# Fitting a nanobody to a YCII-related domain

A glutamate on one of the target's helices stood out at this binding site: in the starting model, a lysine, a tyrosine and a leucine from the nanobody all converged on it. The target was a YCII-related domain-containing protein from Bacillales, possibly just one domain of it.

Target sequence: MRSFLVLLGNKQTGSLREDLLEQHVQHLEAMSRLGCLRLCGPFTDGDGAVMVFSGRSAEEVEDWVMQDPFIKERYYASYDIKEFTEANESNRWLMGEPEA

Starting nanobody: DVQLVESGGGSVQAGGSLRLSCAASGKTRYLAVMGWFRQAPGKEREGVAAGNRGTGNTYYADSVKGRFTVSLDNAENTVYLQMNSLKPEDTALYYCAATLQMISEDIREDEFGYWGQGTQVTVSS

Predicted structure:
């Protein structure tokens, strides 16, 4: 599985409707249950959000983003998708094997 | 729906203190931010203070920093405003407000979807 960063931007002015929030949460729950969504959250300055997906291709991840009610209803009017390689302790932060 | 009910307004002399309370009822589980606005006669309504229920982050207008403290009781769905060192320019109708989303640092009125009726605060010199 490949890792994708999604940045959501251009948030709609005004307050967020409860029904739209509920639809968005249902989408998040579905993505999480399928093992596709690793984390997400709105930025603390109130303008934008981050999502991190595990997917097979950028096209698959874009399809998931486009099905998000926040995108369909233009609560966020833009998104950007960028693939990355995860660095963590299990892969030694992408370092090679130590010499013996 | 969500209903907001303020209490605790009144009259005090300059230098005094008041504590405002606002209880939310109804479908409160999605409320992300609760806070306070005020409107003095002839002025635009302005953000005073707000608190994020999930993160604990707080926001203050520059004019009240160090004098006012916002706090939240998530179990009671209540936001408080402790107002100390009150000045005559703090005289206003104070409104409780709430929203389902994160807010900007400016505490903008258009980001809030739920409003109380307001409670009067009068500070005499």
């Amino acid at each position: 599985m490949r890792s994708f960063l999604v940045l959501l931007g251009n948030k709609q002015t005004g307050s967020l409707r409860e029904d739209l929030l509920e639809q968005h949460v249902q989408h998040l729950e579905a993505m999480s249950r399928l093992g596709c969504l690793r984390l997400c959250g709105p930025f603390t300055d109130g303008d934008g959000a981050v999502m991190v997906f595990s997917g097979r291709s950028a096209e698959e991840v874009e399809d998931w983003v486009m099905q998000d009610p926040f995108i369909k209803e233009r609560y966020y009017a833009s998104y950007d998708i960028k693939e990355f390689t995860e660095a963590n302790e299990s892969n030694r932060w992408l370092m090679g094997e130590p010499e013996a | 729906d969500v209903q907001l009910v303020e209490s605790g307004g009144g009259s005090v002399q300059a230098g005094g203190s008041l504590r405002l309370s606002c209880a939310a009822s109804g479908k409160t589980r999605y409320l992300a931010v609760m806070g306070w606005f005020r409107q003095a006669p002839g002025k635009e309504r302005e953000g005073v203070a707000a608190g994020n229920r999930g993160t604990g982050n707080t926001y203050y207008a520059d004019s009240v920093k160090g004098r006012f403290t916002v706090s939240l009781d998530n179990a009671e769905n209540t936001v408080y405003l402790q107002m100390n060192s009150l000045k005559p320019e703090d005289t206003a109708l104070y409104y409780c407000a709430a929203t389902l989303q994160m807010i900007s640092e400016d505490i903008r009125e258009d980001e809030f979807g739920y409003w109380g009726q307001g409670t009067q605060v009068t500070v005499s010199s």

All structures and binding outcomes here were computed, not measured. Residues are numbered sequentially along each chain, not by an antibody scheme.

That glutamate was Glu18. In the binder's CDR1, Lys27 formed salt bridges with target Glu18 and Glu22, and Tyr30 lay against the same helix. In CDR3, Leu100, Gln101, Met102, Asp110 and Glu111 met the helix, nearby loops and a strand.

## 1. Tyr59Ser + Leu100Lys

Tyr59Ser + Leu100Lys was predicted to bind far worse than the start. Binder Tyr59 had only grazed target Thr44, while Leu100 had nestled against target Leu16, Glu18 and Leu21. The mutant could not be placed reliably. A charge among leucines was the likelier problem, though the mutations were not tested separately.

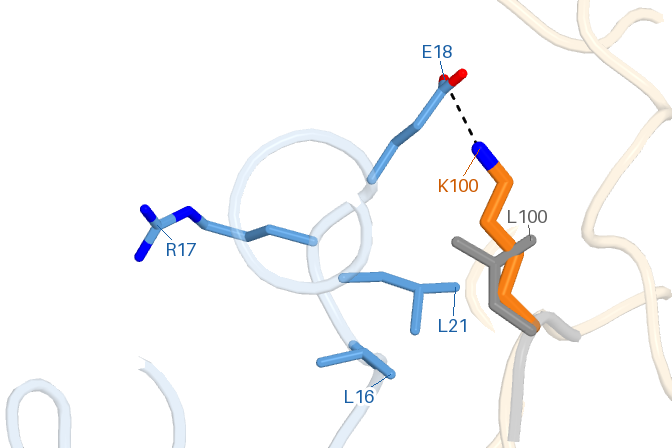
Leu100Lys beside target Leu16, Arg17, Glu18 and Leu21, with the old side chain gray, the new one orange and target residues blue. The close-ups each come from a single predicted structure, whose polar contacts are dashed; a bond that most other predictions lack is treated as absent in the text.

## 2. Lys27Asp

Lys27Asp scored below the starting design. Salt bridges to target Glu18 and Glu22 gave way to a negative charge facing both glutamates. Binder Arg29 picked up a salt bridge to Glu22, apparently too little to offset the repulsion.

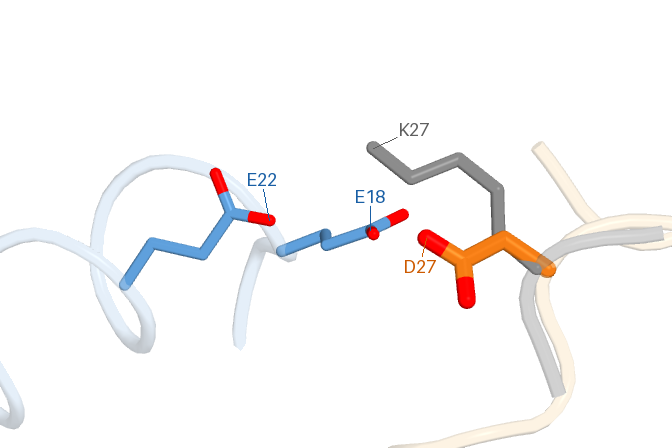
Lys27Asp near target Glu18 and Glu22.

## 3. Tyr30Asn + Phe112Pro

With Tyr30Asn + Phe112Pro, predicted affinity decreased sharply from the start, and no trustworthy pose emerged. Tyr30 had covered target Glu18, Leu21 and Glu22, whereas Phe112 had just brushed target Ser15. Losing the tyrosine ring, distorting CDR3 with proline, or both could have been responsible.

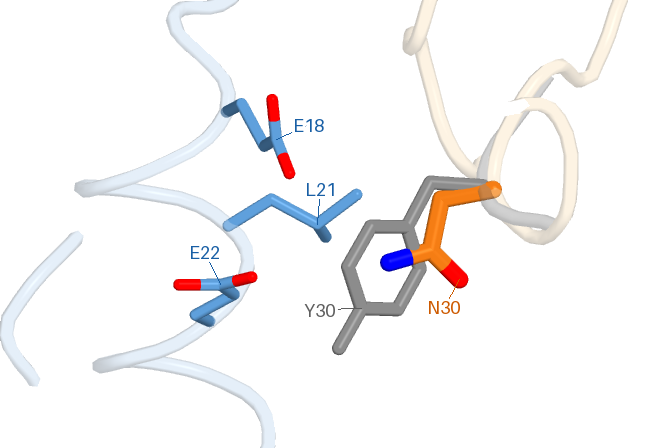
Tyr30Asn laid onto the earlier design's pose, with target Glu18, Leu21 and Glu22.

## 4. Met102Asn

Met102Asn was expected to be a weaker binder than the start. Methionine had rested on target Pro42, but asparagine made only glancing contacts with target Lys11, Phe43, Thr44 and Gly46. A shorter, polar side chain probably suited the nonpolar proline ring less well.

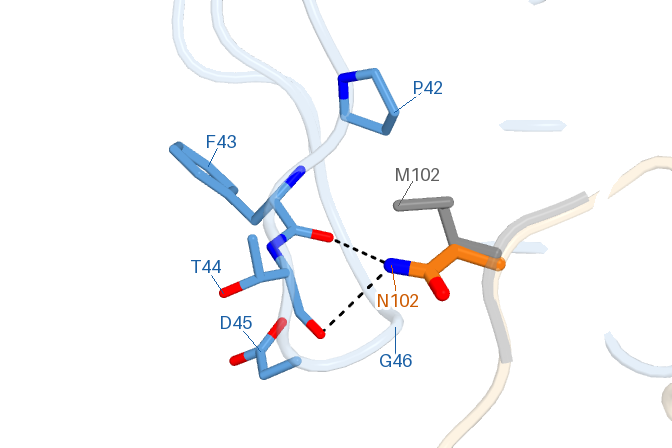
Met102Asn alongside target residues Pro42 through Gly46.

## 5. Tyr59Arg + Tyr114Ser

Tyr59Arg + Tyr114Ser scored about level with the start, which remained the best design so far. Arg59 gained a hydrogen bond to the backbone of target Thr44, while Ser114 gave up a faint contact with target Glu18. The effects may have been small, or may have cancelled.

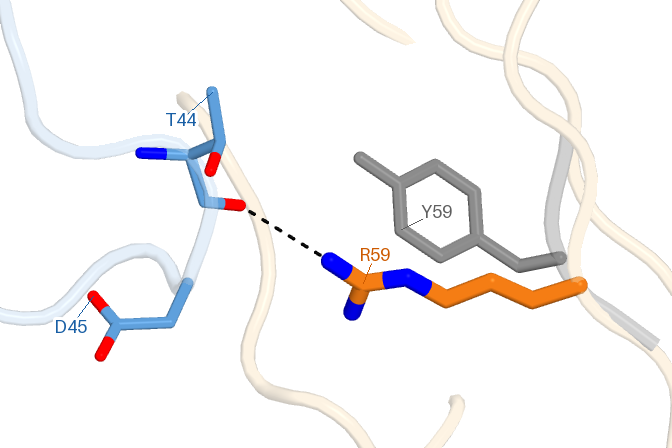
Tyr59Arg near target Thr44 and Asp45.

## 6. Gly54Tyr

Gly54Tyr was predicted to bind far better than the start and became the best design so far. Neither residue at this CDR2 position contacted the target consistently, although binder Met102 now also leaned on target Thr44. The effect may have been indirect, through loop shape; the contacts did not explain its size.

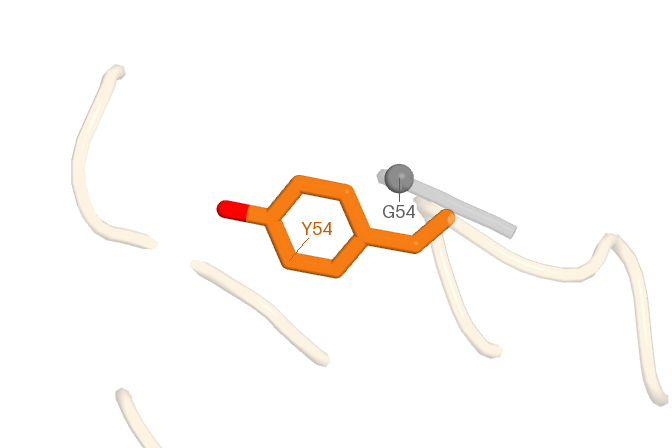
Gly54Tyr, with no target residue close enough to draw.

## 7. Leu100Phe

Leu100Phe scored far below the Gly54Tyr design. The ring met target Leu16, Glu18 and Leu21 as leucine had, but binder Tyr30 lost a hydrogen bond it had been making to target Glu22, and Met102 came away from target Thr44. In this setting, the extra bulk may have nudged its neighbors out of place.

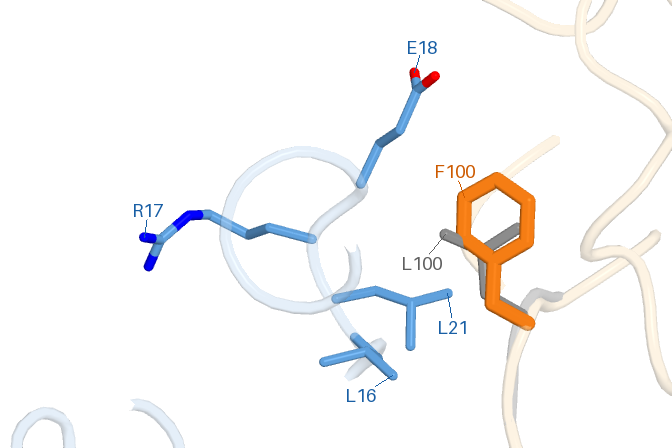
Leu100Phe among target Leu16, Arg17, Glu18 and Leu21.

## 8. Tyr59Trp + Asp110Ser

Predicted affinity decreased when Tyr59Trp + Asp110Ser was added to the Gly54Tyr design. Trp59 still only skimmed target Thr44, and Ser110 kept the backbone-to-backbone hydrogen bond with target Ser15. The contacts left the decline unexplained.

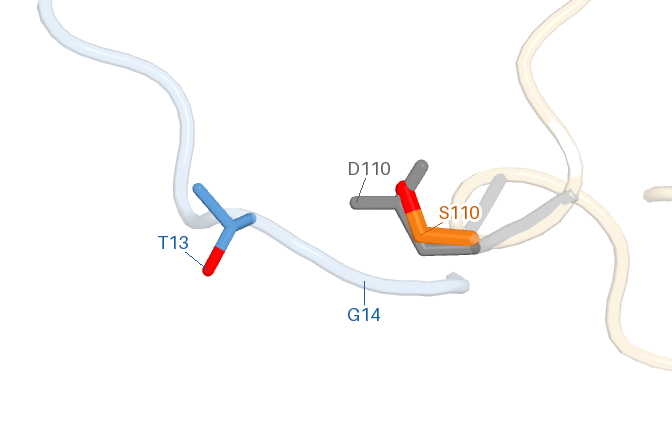
Asp110Ser near target Thr13 and Gly14.

## 9. Leu100Phe + Met102Phe

Leu100Phe + Met102Phe was expected to be a stronger binder than the Gly54Tyr design, and both mutations were carried forward. Phe100 added target Arg17 to leucine's contacts. Phe102 stayed against target Pro42 and Thr44, and its backbone gained a hydrogen bond to target Lys11.

Since Leu100Phe alone had scored far lower, Met102Phe made the difference between the two mutants. Perhaps a flat ring against the proline seated CDR3 in a way that accommodated Phe100.

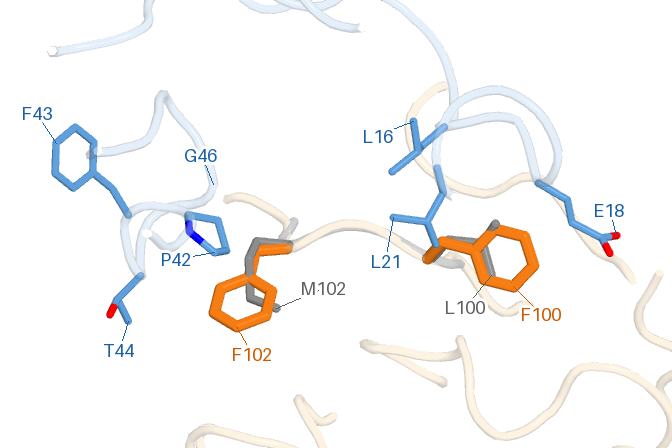
Leu100Phe + Met102Phe with target Leu16, Glu18, Leu21, Pro42, Phe43, Thr44 and Gly46.

## 10. Phe100Leu + Asp110Arg

Phe100Leu + Asp110Arg left predicted affinity about where mutant 9 had put it, and was not kept. Leu100 let go of target Arg17, while Arg110 preserved the backbone bond to target Ser15 despite the reversed charge. Unless the mutations offset each other, position 100 did not need a ring.

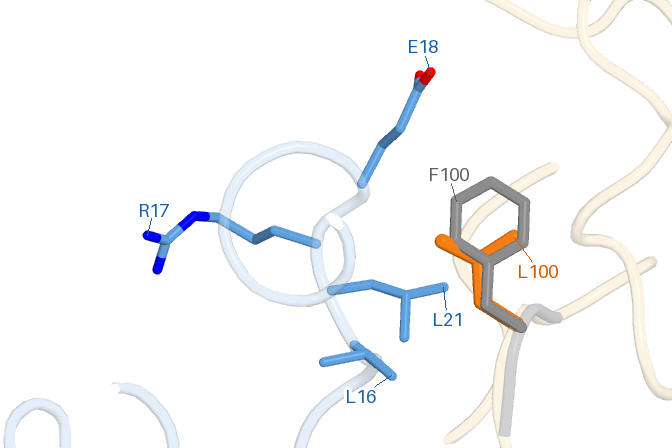
Phe100Leu beside target Leu16, Arg17, Glu18 and Leu21.

## 11. Tyr30Phe + Asn57Ile

Tyr30Phe + Asn57Ile scored on a par with mutant 9, which stayed the best design so far. Phe30 lost the hydrogen bond to target Glu22 but still lay across Glu18, Leu21 and Glu22. Binder position 57 remained in marginal contact with target Thr44. This suggested that Tyr30's ring mattered more than its hydroxyl.

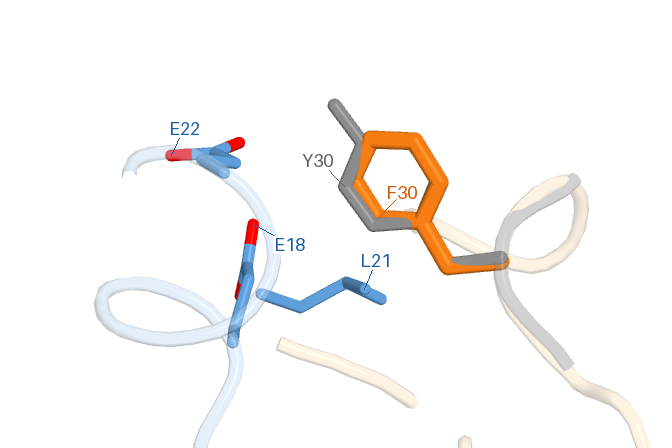
Tyr30Phe against target Glu18, Leu21 and Glu22.

## 12. Phe100Leu + Ile103Trp

Phe100Leu + Ile103Trp was predicted to bind far worse than mutant 9. Leu100 again lost target Arg17, and Trp103, like isoleucine, hardly engaged target Thr44, Asp45 and Gly46. Binder Gln101 settled against target Tyr75, but Tyr30 lost its hydrogen bond to target Glu22, and Phe102 lost its hold on target Lys11 and Thr44. Because Phe100Leu had been tolerated in mutant 10, the bulky tryptophan was the likelier cause.

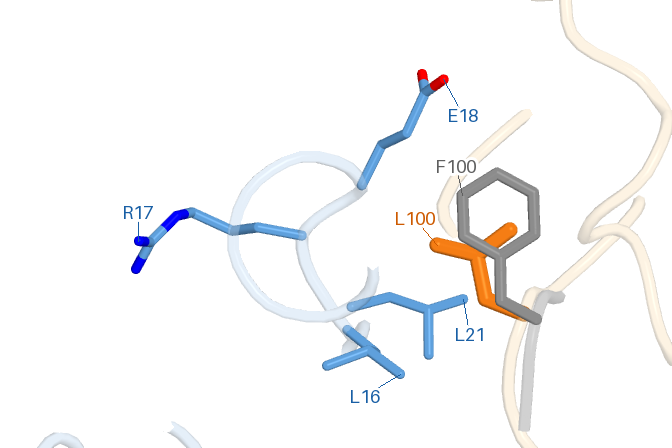
Phe100Leu in this mutant, with target Leu16, Arg17, Glu18 and Leu21.

## 13. Ser104Leu

Ser104Leu scored far below mutant 9. Serine had made only light contact with target Asp45, yet leucine left the complex without a dependable pose. A larger, hydrophobic side chain may have fitted poorly beside the acidic loop, or changed the shape of CDR3.

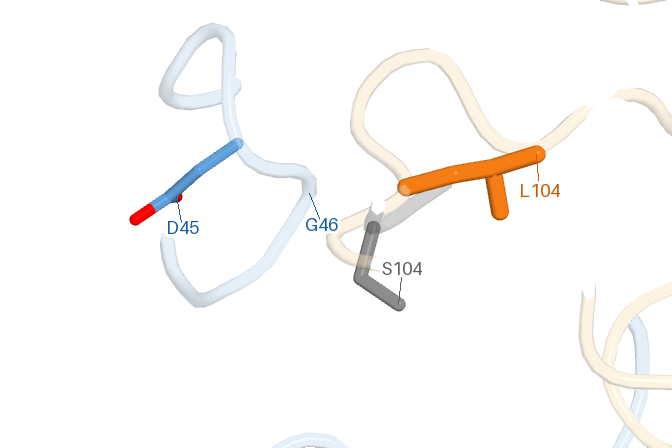
Ser104Leu laid onto the earlier design's pose, near target Asp45 and Gly46.

## 14. Ile103Val

Ile103Val was expected to bind about as well as mutant 9 and was set aside. Both side chains sat at the fringe of target Thr44, Asp45 and Gly46, so trimming a carbon presumably cost little.

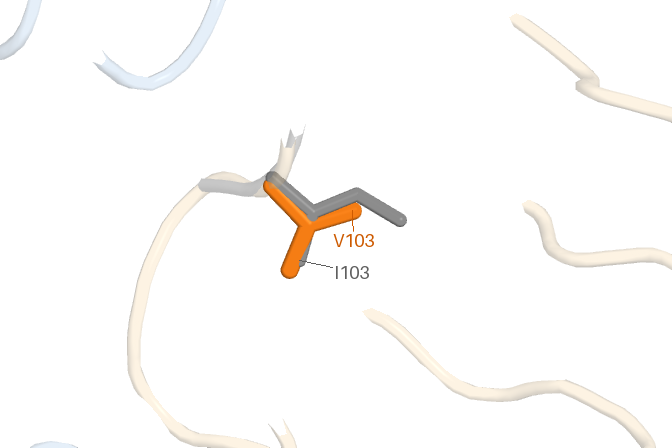
Ile103Val, with no target residue near enough to be shown.

## 15. Leu31Ile + Glu105Ser

With Leu31Ile + Glu105Ser, predicted affinity increased over mutant 9, making this the best design so far. Neither position 31 in CDR1 nor 105 in CDR3 had a lasting target contact before or after. Removing a negative charge might have helped at this acidic site, but the contacts offered no explanation, and neither mutation could be credited alone.

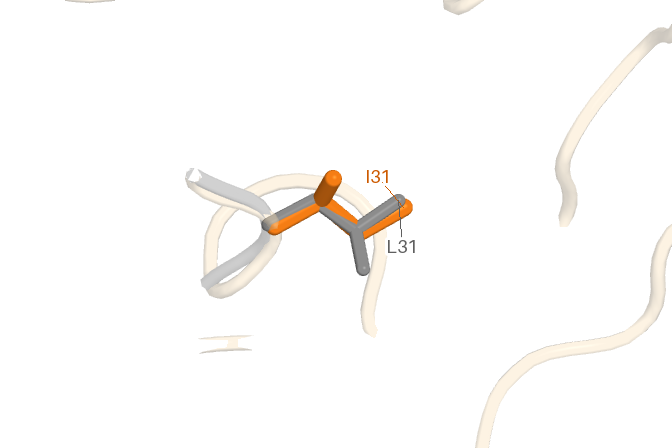
Leu31Ile, with no target residue within drawing range.

## 16. Ser104Ala + Tyr114Ser

Ser104Ala + Tyr114Ser scored much the same as mutant 15 and was not adopted. Ala104 formed a backbone-to-backbone hydrogen bond with target Asp45, while Ser114 lost tyrosine's slight contact with target Glu18. Set beside Ser104Leu, this suggested that small size mattered more at position 104 than a hydroxyl.

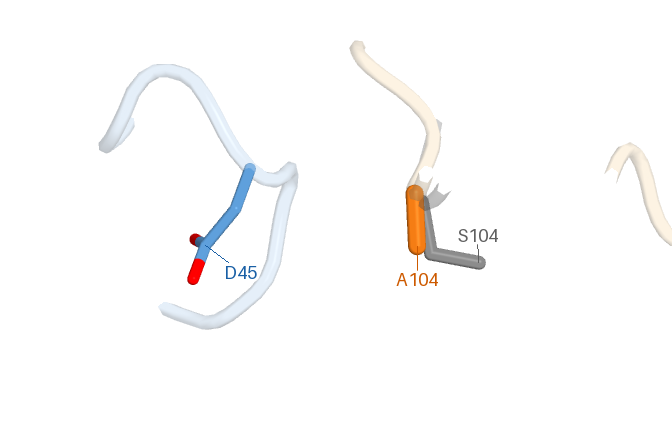
Ser104Ala next to target Asp45.

## The final design

The overall best was mutant 15, carrying Leu31Ile + Gly54Tyr + Leu100Phe + Met102Phe + Glu105Ser. It was predicted to bind far better than the start, with a confidently modelled interface.

Final sequence: DVQLVESGGGSVQAGGSLRLSCAASGKTRYIAVMGWFRQAPGKEREGVAAGNRYTGNTYYADSVKGRFTVSLDNAENTVYLQMNSLKPEDTALYYCAATFQFISSDIREDEFGYWGQGTQVTVSS

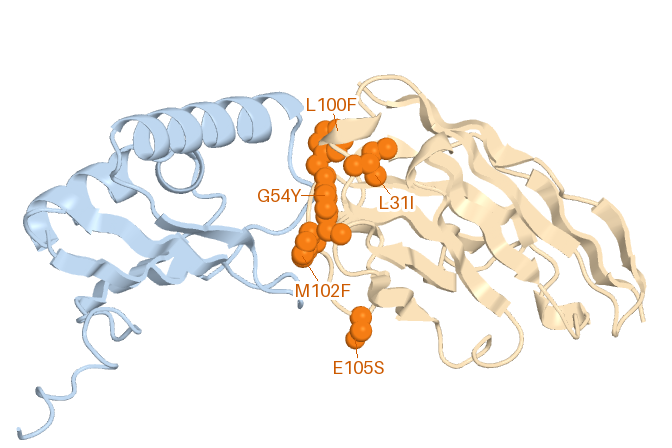
The whole final complex, with the target pale blue, the binder pale orange and side chains that differ from the start as orange spheres.

## What this target wants from a binder

At the target's helix, the predictions favored a positive charge at binder position 27 facing Glu18 and Glu22, and an aromatic ring at 30. Position 100 suited a hydrophobic side chain against target Leu16 and Leu21: leucine, or phenylalanine when accompanied by Phe102. That second phenylalanine was the favored partner for target Pro42 and Thr44.

Polar contacts completed the final model. Binder Gln101 hydrogen-bonded to target Tyr75 and the backbone of Gly14 and Leu16, Glu111 paired with target Lys11, and the backbone of framework Asp1 bonded to target Glu18. None of these was varied. Position 110 held target Ser15 through its backbone with every side chain tried.

Away from direct contact, the predictions favored Tyr54 and the pair Ile31 and Ser105. They argued against a negative charge at 27, a short polar residue at 102 and bulk at 104. Less certainly, since the evidence came from paired mutations, they also disfavored lysine at 100, tryptophan at 103 and losing the ring at 30.